Side-chain swaps in a minibinder against a bacterial ASCH domain protein

The target was a bacterial protein containing an ASCH domain, and the sequence used may represent just one domain of it. The site ran from its N-terminus across an exposed loop to a pocket bordered by strands and helices.

Target sequence: MLKNVEVFWQNFLDKHELDMLMPDVWMFGDGSSEMGNRLGQLVVSGRKTATCSSLDIYKMEEEQLPKAGQYDIILDGQSQPLAIIRTTKVEIMPMNKVSESFAQAEGEGDLTLDYWYEEHARFFKEELAPYQLQFYPDMLLVCQSFEVVDLYTEKE

Starting binder, 71 residues: SMTIEEIRADIAEIERIIEEGEGRLRESERQELLNRMLRLAGLTEGNPELHDRVEQAFVNMVKFPGPVRQY

Predicted starting complex, target first:
């Protein structure tokens, strides 16, 4: 696991003649293997090029916001590497102002705003609960667009 | 440069930090731990028991995507 991630990152650096520290390593979703695998495969297939998260949780955790140009290493639900992504844009916007194009870029379901809203409302209600925060339709989201810059391939 | 006992102590500290963090370690803390685990993985290549502990600590850390989960 750790060796696979280290080699994956080093190969990416070598291909692009880059020299930088390994970025953060994580999986999409709620911490479940099912959601991490499902969303990770959308990224690998090219369907998912956007992600969002709660601005309130960034504030509660005193976490730095993502920045355009940052890299991240994406894992599947079994902690195996899938992809390296690079954030291309960060916008803070109310959840109820998310565009159809952003919902489409998240790549899930029928790609409609209605589907996007239902799934994200469920997700955020659960993510906010440990912080004793209520879900509101106009909650502020940290919306990131990204591109896949490398895909992990296991050698036979 | 590190003794076996120093390596054991460092691994135990990392395991404790990850457990106590309960999936809410900040990105900067995760980066620091990642760098420490990468070094320890190299230092423990000749010791399967300690190497496996480093690997498991990594899995336990990345099981949680950090405090701010991404949909």
């Amino acid at each position: 696991m750790l060796k696979n991630v280290e080699v994956f990152w080093q190969n990416f650096l070598d291909k692009h003649e880059l020299d930088m520290l390994m970025p953060d390593v994580w999986m999409f979703g709620d911490g479940s293997s099912e959601m991490g695998n499902r969303l990770g495969q959308l990224v690998v297939s090219g369907r998912k090029t956007a992600t969002c998260s709660s601005l309130d949780i960034y504030k509660m955790e005193e976490e730095q916001l993502p920045k355009a140009g940052q890299y991240d290493i994406i894992l599947d639900g079994q902690s195996q590497p899938l992809a390296i992504i690079r954030t291309t844009k960060v916008e803070i916007m109310p959840m109820n102002k998310v565009s159809e194009s952003f919902a489409q870029a998240e790549g899930e379901g029928d790609l409609t705003l209605d589907y996007w809203y239902e799934e994200h409302a469920r997700f955020f209600k659960e993510e906010l609960a440990p912080y004793q925060l209520q879900f509101y339709p106009d909650m502020l989201l940290v919306c990131q667009s990204f591109e896949v810059v490398d895909l992990y391939t296991e050698k036979e | 440069s590190m003794t076996i006992e120093e390596i054991r102590a460092d691994i135990a500290e990392i395991e404790r930090i990850i457990e106590e963090g309960e999936g809410r370690l900040r990105e900067s803390e995760r980066q620091e731990l990642l760098n420490r685990m990468l070094r320890l993985a190299g230092l423990t290549e000749g010791n399967p028991e300690l190497h496996d502990r480093v690997e498991q600590a990594f899995v336990n850390m990345v099981k949680f995507p950090g405090p701010v989960r991404q949909y």

Nothing was measured in the lab; the structures and the effect of every change were computed. The binder began with its second and third helices against the target's N-terminal region and the loop around Asp24, and its C-terminal tail reaching into the pocket. Each step made a pair of swaps in the binder, starting from the best design so far.

The first step changed valine 68 to serine and tyrosine 71 to histidine, both in the tail, and was predicted to tighten binding. Ser68 still lay against the target's Ile57 and Tyr58, gave up Glu63, and added a hydrogen bond to the backbone of Ser54. His71 kept tyrosine's packing against the target's Met35, Leu39, His120 and Phe123, its backbone bonds to Lys48, Thr51 and Cys52, and its hydrogen bond to Glu108. It lost Glu119 but now hydrogen-bonded to His120. Small polar groups may suit these partly polar surroundings, though neither swap could be credited alone. Both were carried forward.

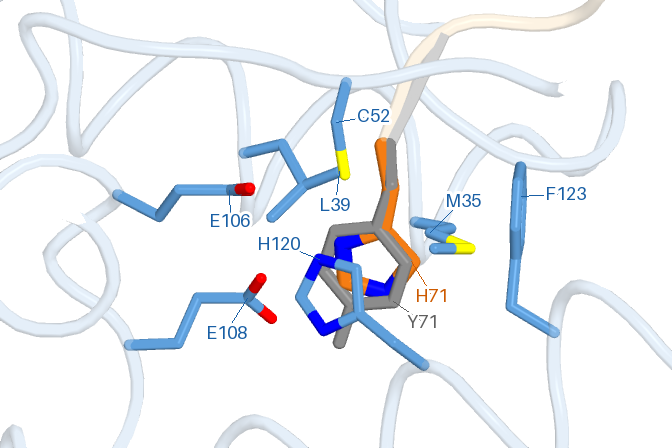
Tyrosine 71 to histidine near the target's Met35, Leu39, Glu108, His120 and Phe123, with the old side chain gray, the new one orange and target residues blue. In every panel, a dashed line is a polar contact in that particular model; a bond that most other predictions lack is treated as absent in the text.

Per the model, swapping glutamine 31 to isoleucine and glutamate 55 to histidine probably lowered affinity sharply. Gln31, in the second helix, had only grazed the target, whereas Glu55, in the third, had hydrogen-bonded to the backbone of its Met1 and Leu2. A carboxylate suits the exposed amides at the start of a chain, and histidine may have been a poor substitute. The variant could not be placed reliably, so its contacts were unknown.

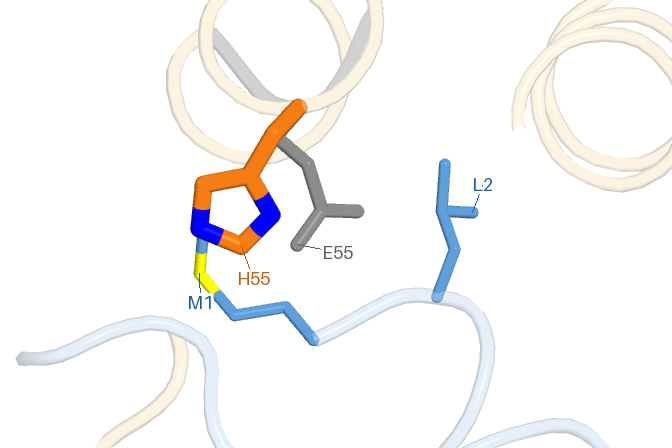
Glutamate 55 to histidine, laid onto the earlier design's pose, by the target's Met1 and Leu2.

For proline 65 to isoleucine with serine 68 to glutamine, the binding outlook was likely neutral. Ile65, in the tail, lost proline's contact with the target's Trp26, but the binder's Pro67 picked it up. Gln68 kept the bond to the target's Ser54 backbone and added packing on Ser53. The tail seemed able to redistribute its contacts, and neither swap was kept.

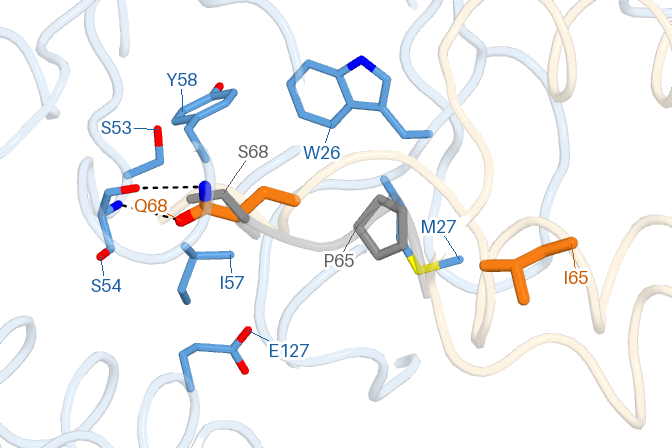
Serine 68 to glutamine and proline 65 to isoleucine, with the target's Trp26, Ser53, Ser54, Ile57 and Tyr58.

Built into the best design so far, valine 62 to leucine and histidine 71 to serine were predicted to loosen binding greatly. Leu62, in the third helix, touched the target's Leu75 as valine had. Ser71 found a hydrogen bond to the target's Glu106 but lost Met35, Leu39, Glu108 and the backbone pairing with Cys52. Serine was plausibly too small for the pocket, although the leucine may also have cost something.

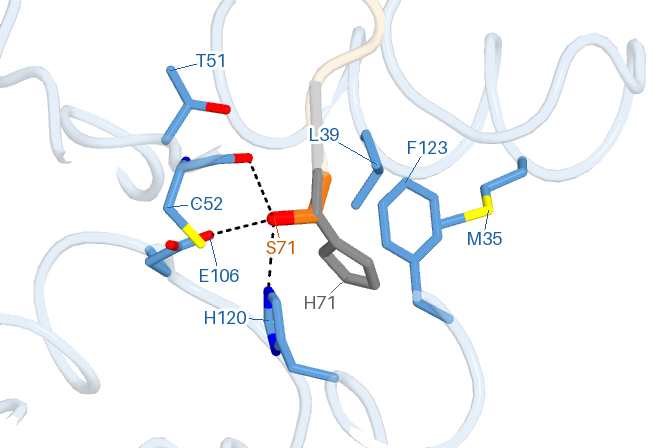
Histidine 71 to serine among the target's Met35, Leu39, Cys52, Glu106, His120 and Phe123.

In the model, leucine 38 to lysine with arginine 69 to glutamine probably reduced affinity. Lys38, in the second helix, stayed on the target's Leu2 and Glu6 but left Met22, and the binder's Met37 and Ala41 came off Leu2. Gln69 kept arginine's packing but lost its hydrogen bond to the target's Asp30 backbone. Putting a charge in a greasy patch and removing one between the target's Asp30 and Glu127 could each have hurt.

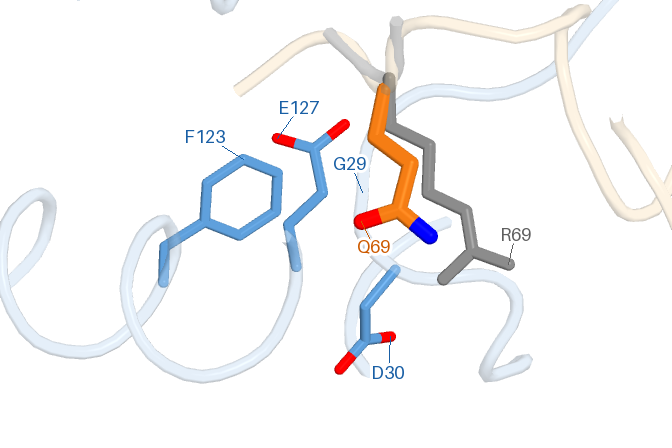
Arginine 69 to glutamine beside the target's Gly29, Asp30, Phe123 and Glu127.

The next step paired glutamate 27 to proline with valine 62 to leucine, and the predicted binding outlook was strongly negative. Pro27, in the second helix, lost packing on the target's Asp24 and the backbone bond to Glu63, while the binder's Arg30 lost its salt bridge to Asp24. Leu62 now reached the target's Met27 and Ser79 as well as Leu75. Proline may have disturbed the helix, but both designs carrying Leu62 fared badly, so its extra bulk was also suspect.

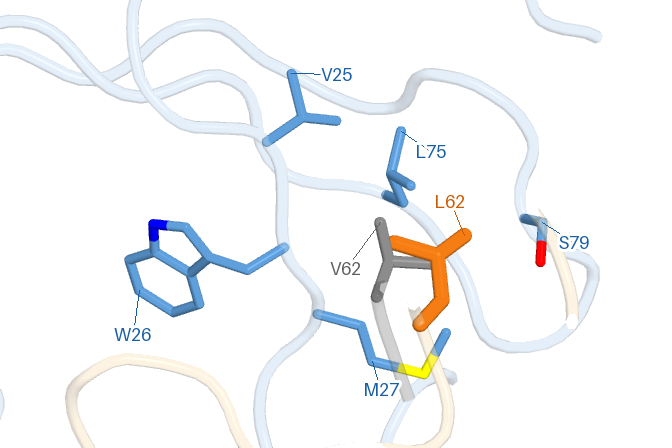
Valine 62 to leucine near the target's Val25, Trp26, Met27, Leu75 and Ser79.

Introduced together in the third helix, valine 54 to arginine and phenylalanine 58 to proline were expected to weaken binding severely. Val54 had merely brushed the target's Leu2, but Phe58 had sat among its Met1, Leu2, Val25 and Leu75. Proline removes that ring and breaks a helix's hydrogen-bonding pattern, making it the likelier cause. The model found no trustworthy arrangement for this complex.

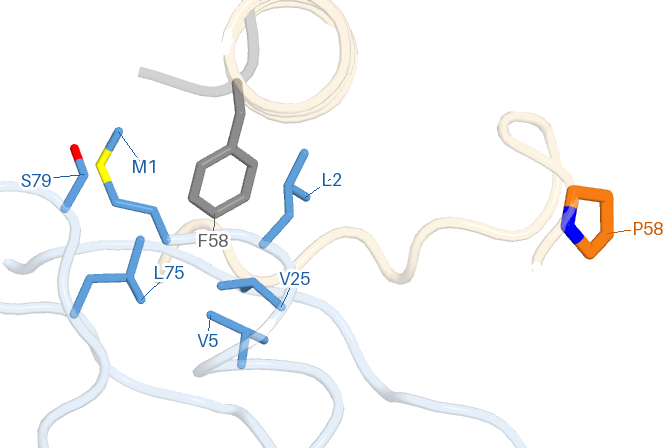
Phenylalanine 58 to proline, laid onto the earlier design's pose, with the target's Met1, Leu2, Val25 and Leu75.

According to the model, arginine 24 to tyrosine with glutamate 55 to serine probably cut affinity by a large margin. Arg24, in the loop before the second helix, had formed a salt bridge with the target's Glu61 and leaned on Tyr131; tyrosine hardly reached Glu61. Ser55 lost the bonds to the backbone of the target's Met1 and Leu2, presumably being too short. Both designs that replaced Glu55 fell steeply, which pointed to that residue without isolating it.

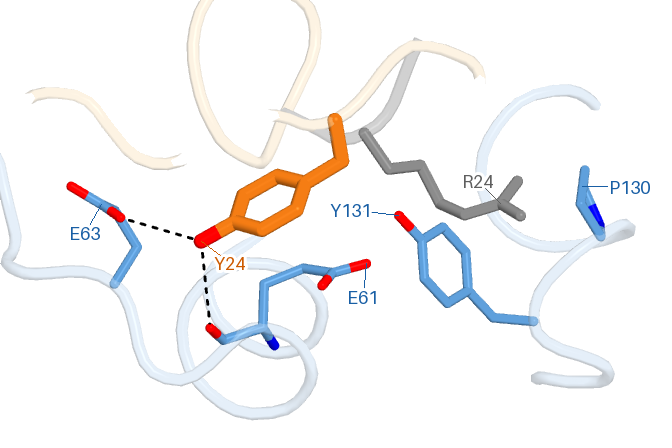
Arginine 24 to tyrosine near the target's Glu61, Glu63, Pro130 and Tyr131.

With glutamate 27 to arginine and glutamine 70 to asparagine, the outlook for binding was likely unchanged. Glu27 had sat close to the target's acidic Asp24 and Glu63; arginine removed that like-charge pairing and formed a salt bridge with its Asp72. Asn70, in the tail, kept the packing on the target's Trp26 and Phe28 and the backbone pairing with Gly29, but lost glutamine's hydrogen bonds to Thr51, Ser53 and Tyr58. A gain and a loss may have cancelled, and the pair was set aside.

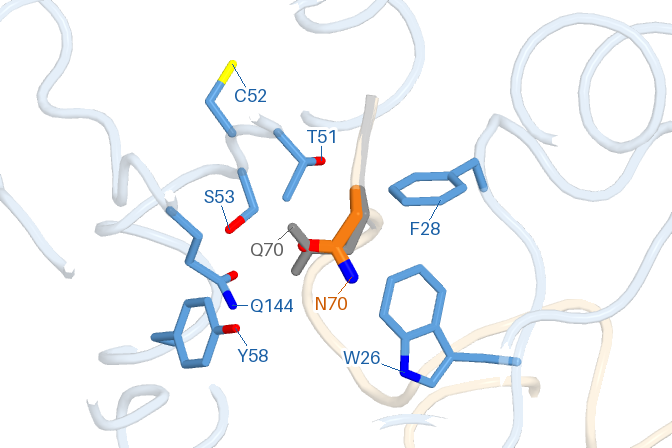
Glutamine 70 to asparagine with the target's Trp26, Phe28, Thr51, Ser53 and Tyr58.

Placed in the best design so far, arginine 24 to isoleucine and arginine 26 to leucine were predicted to loosen binding. Ile24 lost the salt bridge to the target's Glu61, and Leu26, in the same loop, traded a hydrogen bond to that residue's backbone for packing on Glu61 and Glu63. The binder's Ser68 also lost its bond to the target's Ser54. Hydrophobic side chains were probably poor partners for this acidic edge.

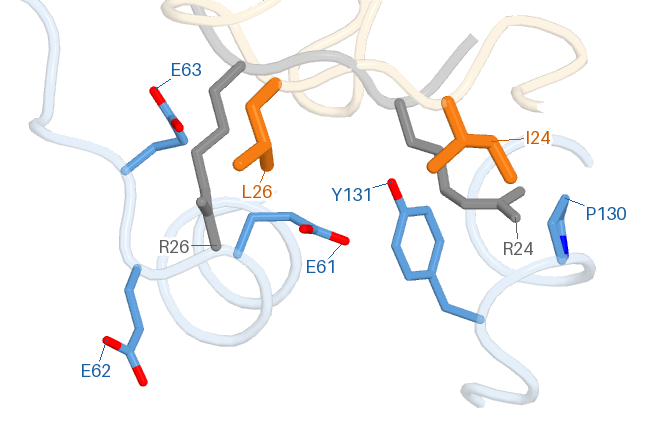
Arginine 26 to leucine and arginine 24 to isoleucine by the target's Glu61, Glu62, Glu63 and Tyr131.

By the model's estimate, arginine 24 to valine with histidine 71 to arginine probably left affinity about the same. Val24 touched the target's Glu61 without a salt bridge. Arg71 kept the backbone bonds and most of the pocket packing, and formed salt bridges with the target's Glu108 and Glu119, though it came near Arg38. Either Arg24 was dispensable or the new pairings covered its loss. Neither swap was retained.

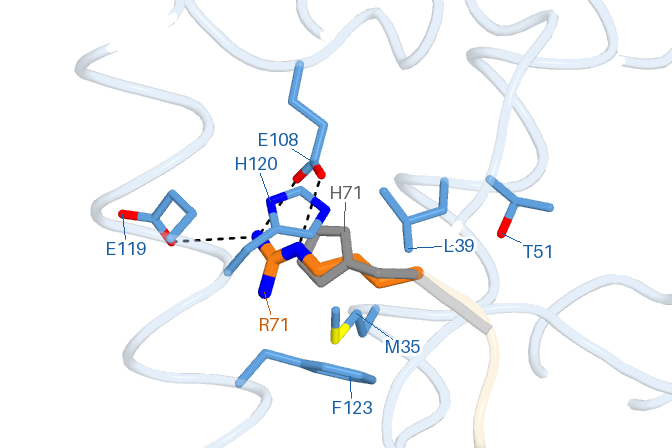
Histidine 71 to arginine among the target's Met35, Glu108, Glu119, His120 and Phe123.

For serine 68 to proline with glutamine 70 to serine, the binding outlook was likely negative. Pro68 packed on the target's Ser53, Ile57 and Tyr58 but could not donate a hydrogen bond to Ser54. Ser70 held on to the target's Trp26, Phe28 and Gly29 while losing the bonds to Thr51, Ser53 and Tyr58. The tail stayed in place with fewer polar attachments, which may explain the drop.

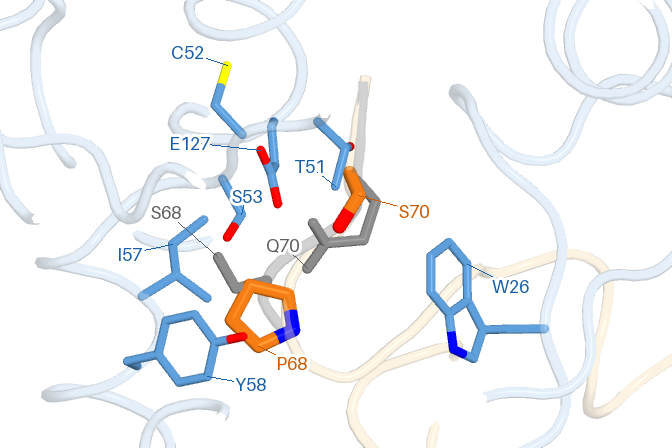
Glutamine 70 to serine and serine 68 to proline with the target's Trp26, Thr51, Ser53, Ile57 and Tyr58.

Engineered into the best design so far, lysine 63 to methionine and glutamine 70 to tyrosine were predicted to weaken binding. Met63, at the end of the third helix, settled on the target's Met27, which lysine had only skimmed. Tyr70 kept the contacts with the target's Trp26, Phe28 and Gly29 but made none of glutamine's side-chain hydrogen bonds, and the binder's Ser68 lost its hold on Ser54 and Ile57. The rigid ring may have nudged the tail out of position.

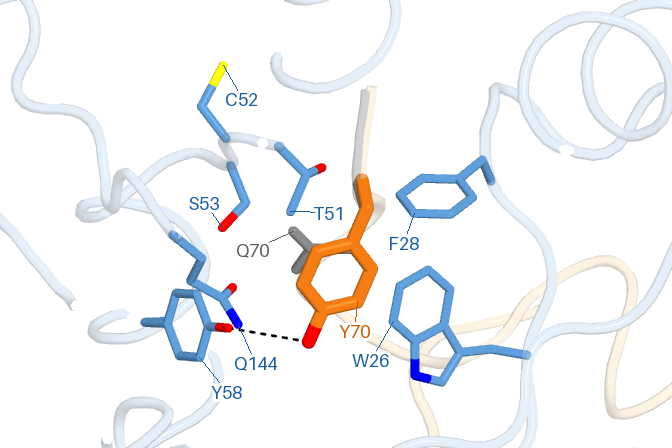
Glutamine 70 to tyrosine near the target's Trp26, Phe28, Thr51, Ser53, Tyr58 and Gln144.

Per the model, glutamate 27 to lysine with glutamine 70 to lysine probably boosted affinity. Lys27 kept its contacts with the target's Asp24 and Glu63 without the like-charge repulsion, and the binder's Gln31 gained a hydrogen bond to Asp24. Lys70 gave up the target's Thr51 and Ser53 but still bonded to Tyr58 and now reached Gln144. The binder's Arg69 lost touch with the target's Asp30. Set beside the arginine and asparagine pair, this suggested that a positive charge at 27 helped provided residue 70 could still reach polar partners. Both lysines were carried forward.

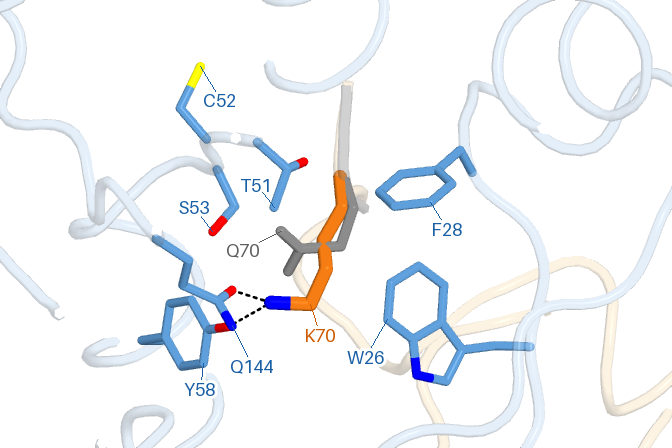
Glutamine 70 to lysine with the target's Trp26, Phe28, Thr51, Ser53, Tyr58 and Gln144.

Taking glutamine 31 to threonine and serine 68 back to valine gave a binding outlook that was likely unfavorable. Thr31 lost glutamine's bonds to the target's Pro23 backbone and Asp24, and Val68 regained Glu63 at the cost of the bond to Ser54. The binder's Phe58 also slipped off the target's Val25 and Leu75. Each swap removed hydrogen bonding, so either could have been responsible.

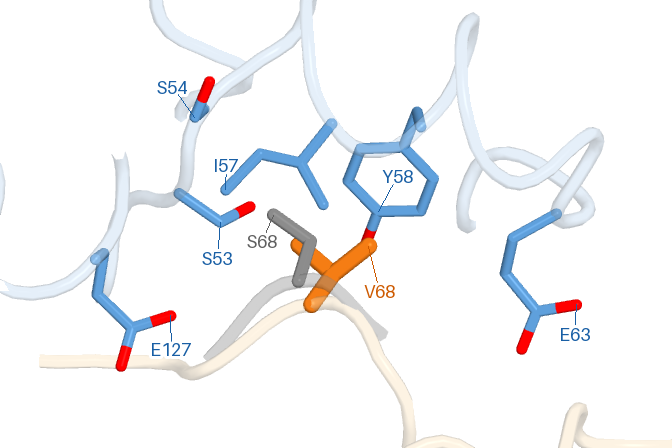
Serine 68 to valine by the target's Ser53, Ser54, Ile57, Tyr58 and Glu63.

Added to the best design so far, proline 48 to lysine and lysine 63 to arginine were predicted to preserve binding. Position 48, in the third helix, made no lasting target contact with either residue. Arg63 stayed on the target's Met27 and added a hydrogen bond to the Gly31 backbone, while the binder's Gln31 lost its bond to Asp24. That looked like an even trade, and the swaps were not kept.

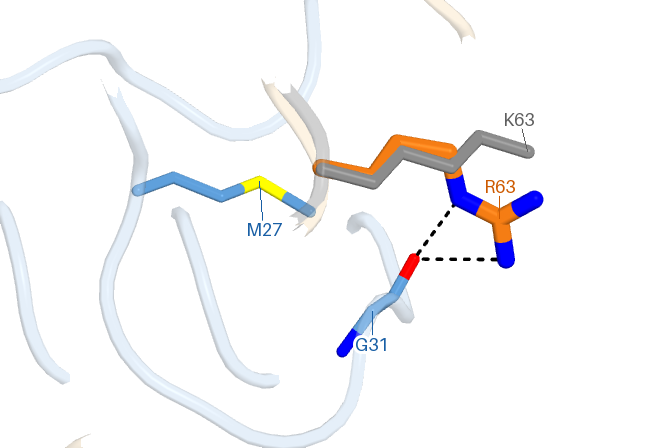
Lysine 63 to arginine beside the target's Met27 and Gly31.

The best design overall therefore differed from the start by Lys27, Ser68, Lys70 and His71. It was predicted to bind far better than the starting design, with a confidently modelled interface.

Final binder: SMTIEEIRADIAEIERIIEEGEGRLRKSERQELLNRMLRLAGLTEGNPELHDRVEQAFVNMVKFPGPSRKH

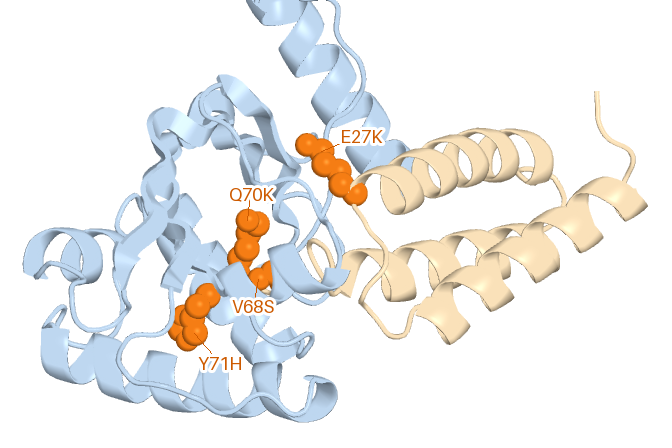
The whole final complex, with the target pale blue, the binder pale orange and the side chains that differ from the start as orange spheres.

Since every swap came with a partner, the preferences at single positions remained inferences. In the binder's tail, the predictions favored a side chain at 71 large enough to fill the pocket and able to bond to the target's Glu108, a hydrogen-bond donor at 68 for the Ser54 backbone, and a long, flexible polar residue at 70 reaching Tyr58. Arginine at 69 seemed worth keeping. On the helices they favored binder Leu38 and Phe58 against the hydrophobic patch around the target's Leu2, Glu55 facing its N-terminal backbone, a compact valine at 62, and glutamine at 31 beside Asp24. Along the target's acidic edge of Asp24, Glu61 and Glu63, they leaned toward positive residues, particularly at binder position 27. They argued against prolines in the contacting helices, a small residue at 71, a very short or aromatic one at 70, and stripping both arginines from the loop that faced Glu61.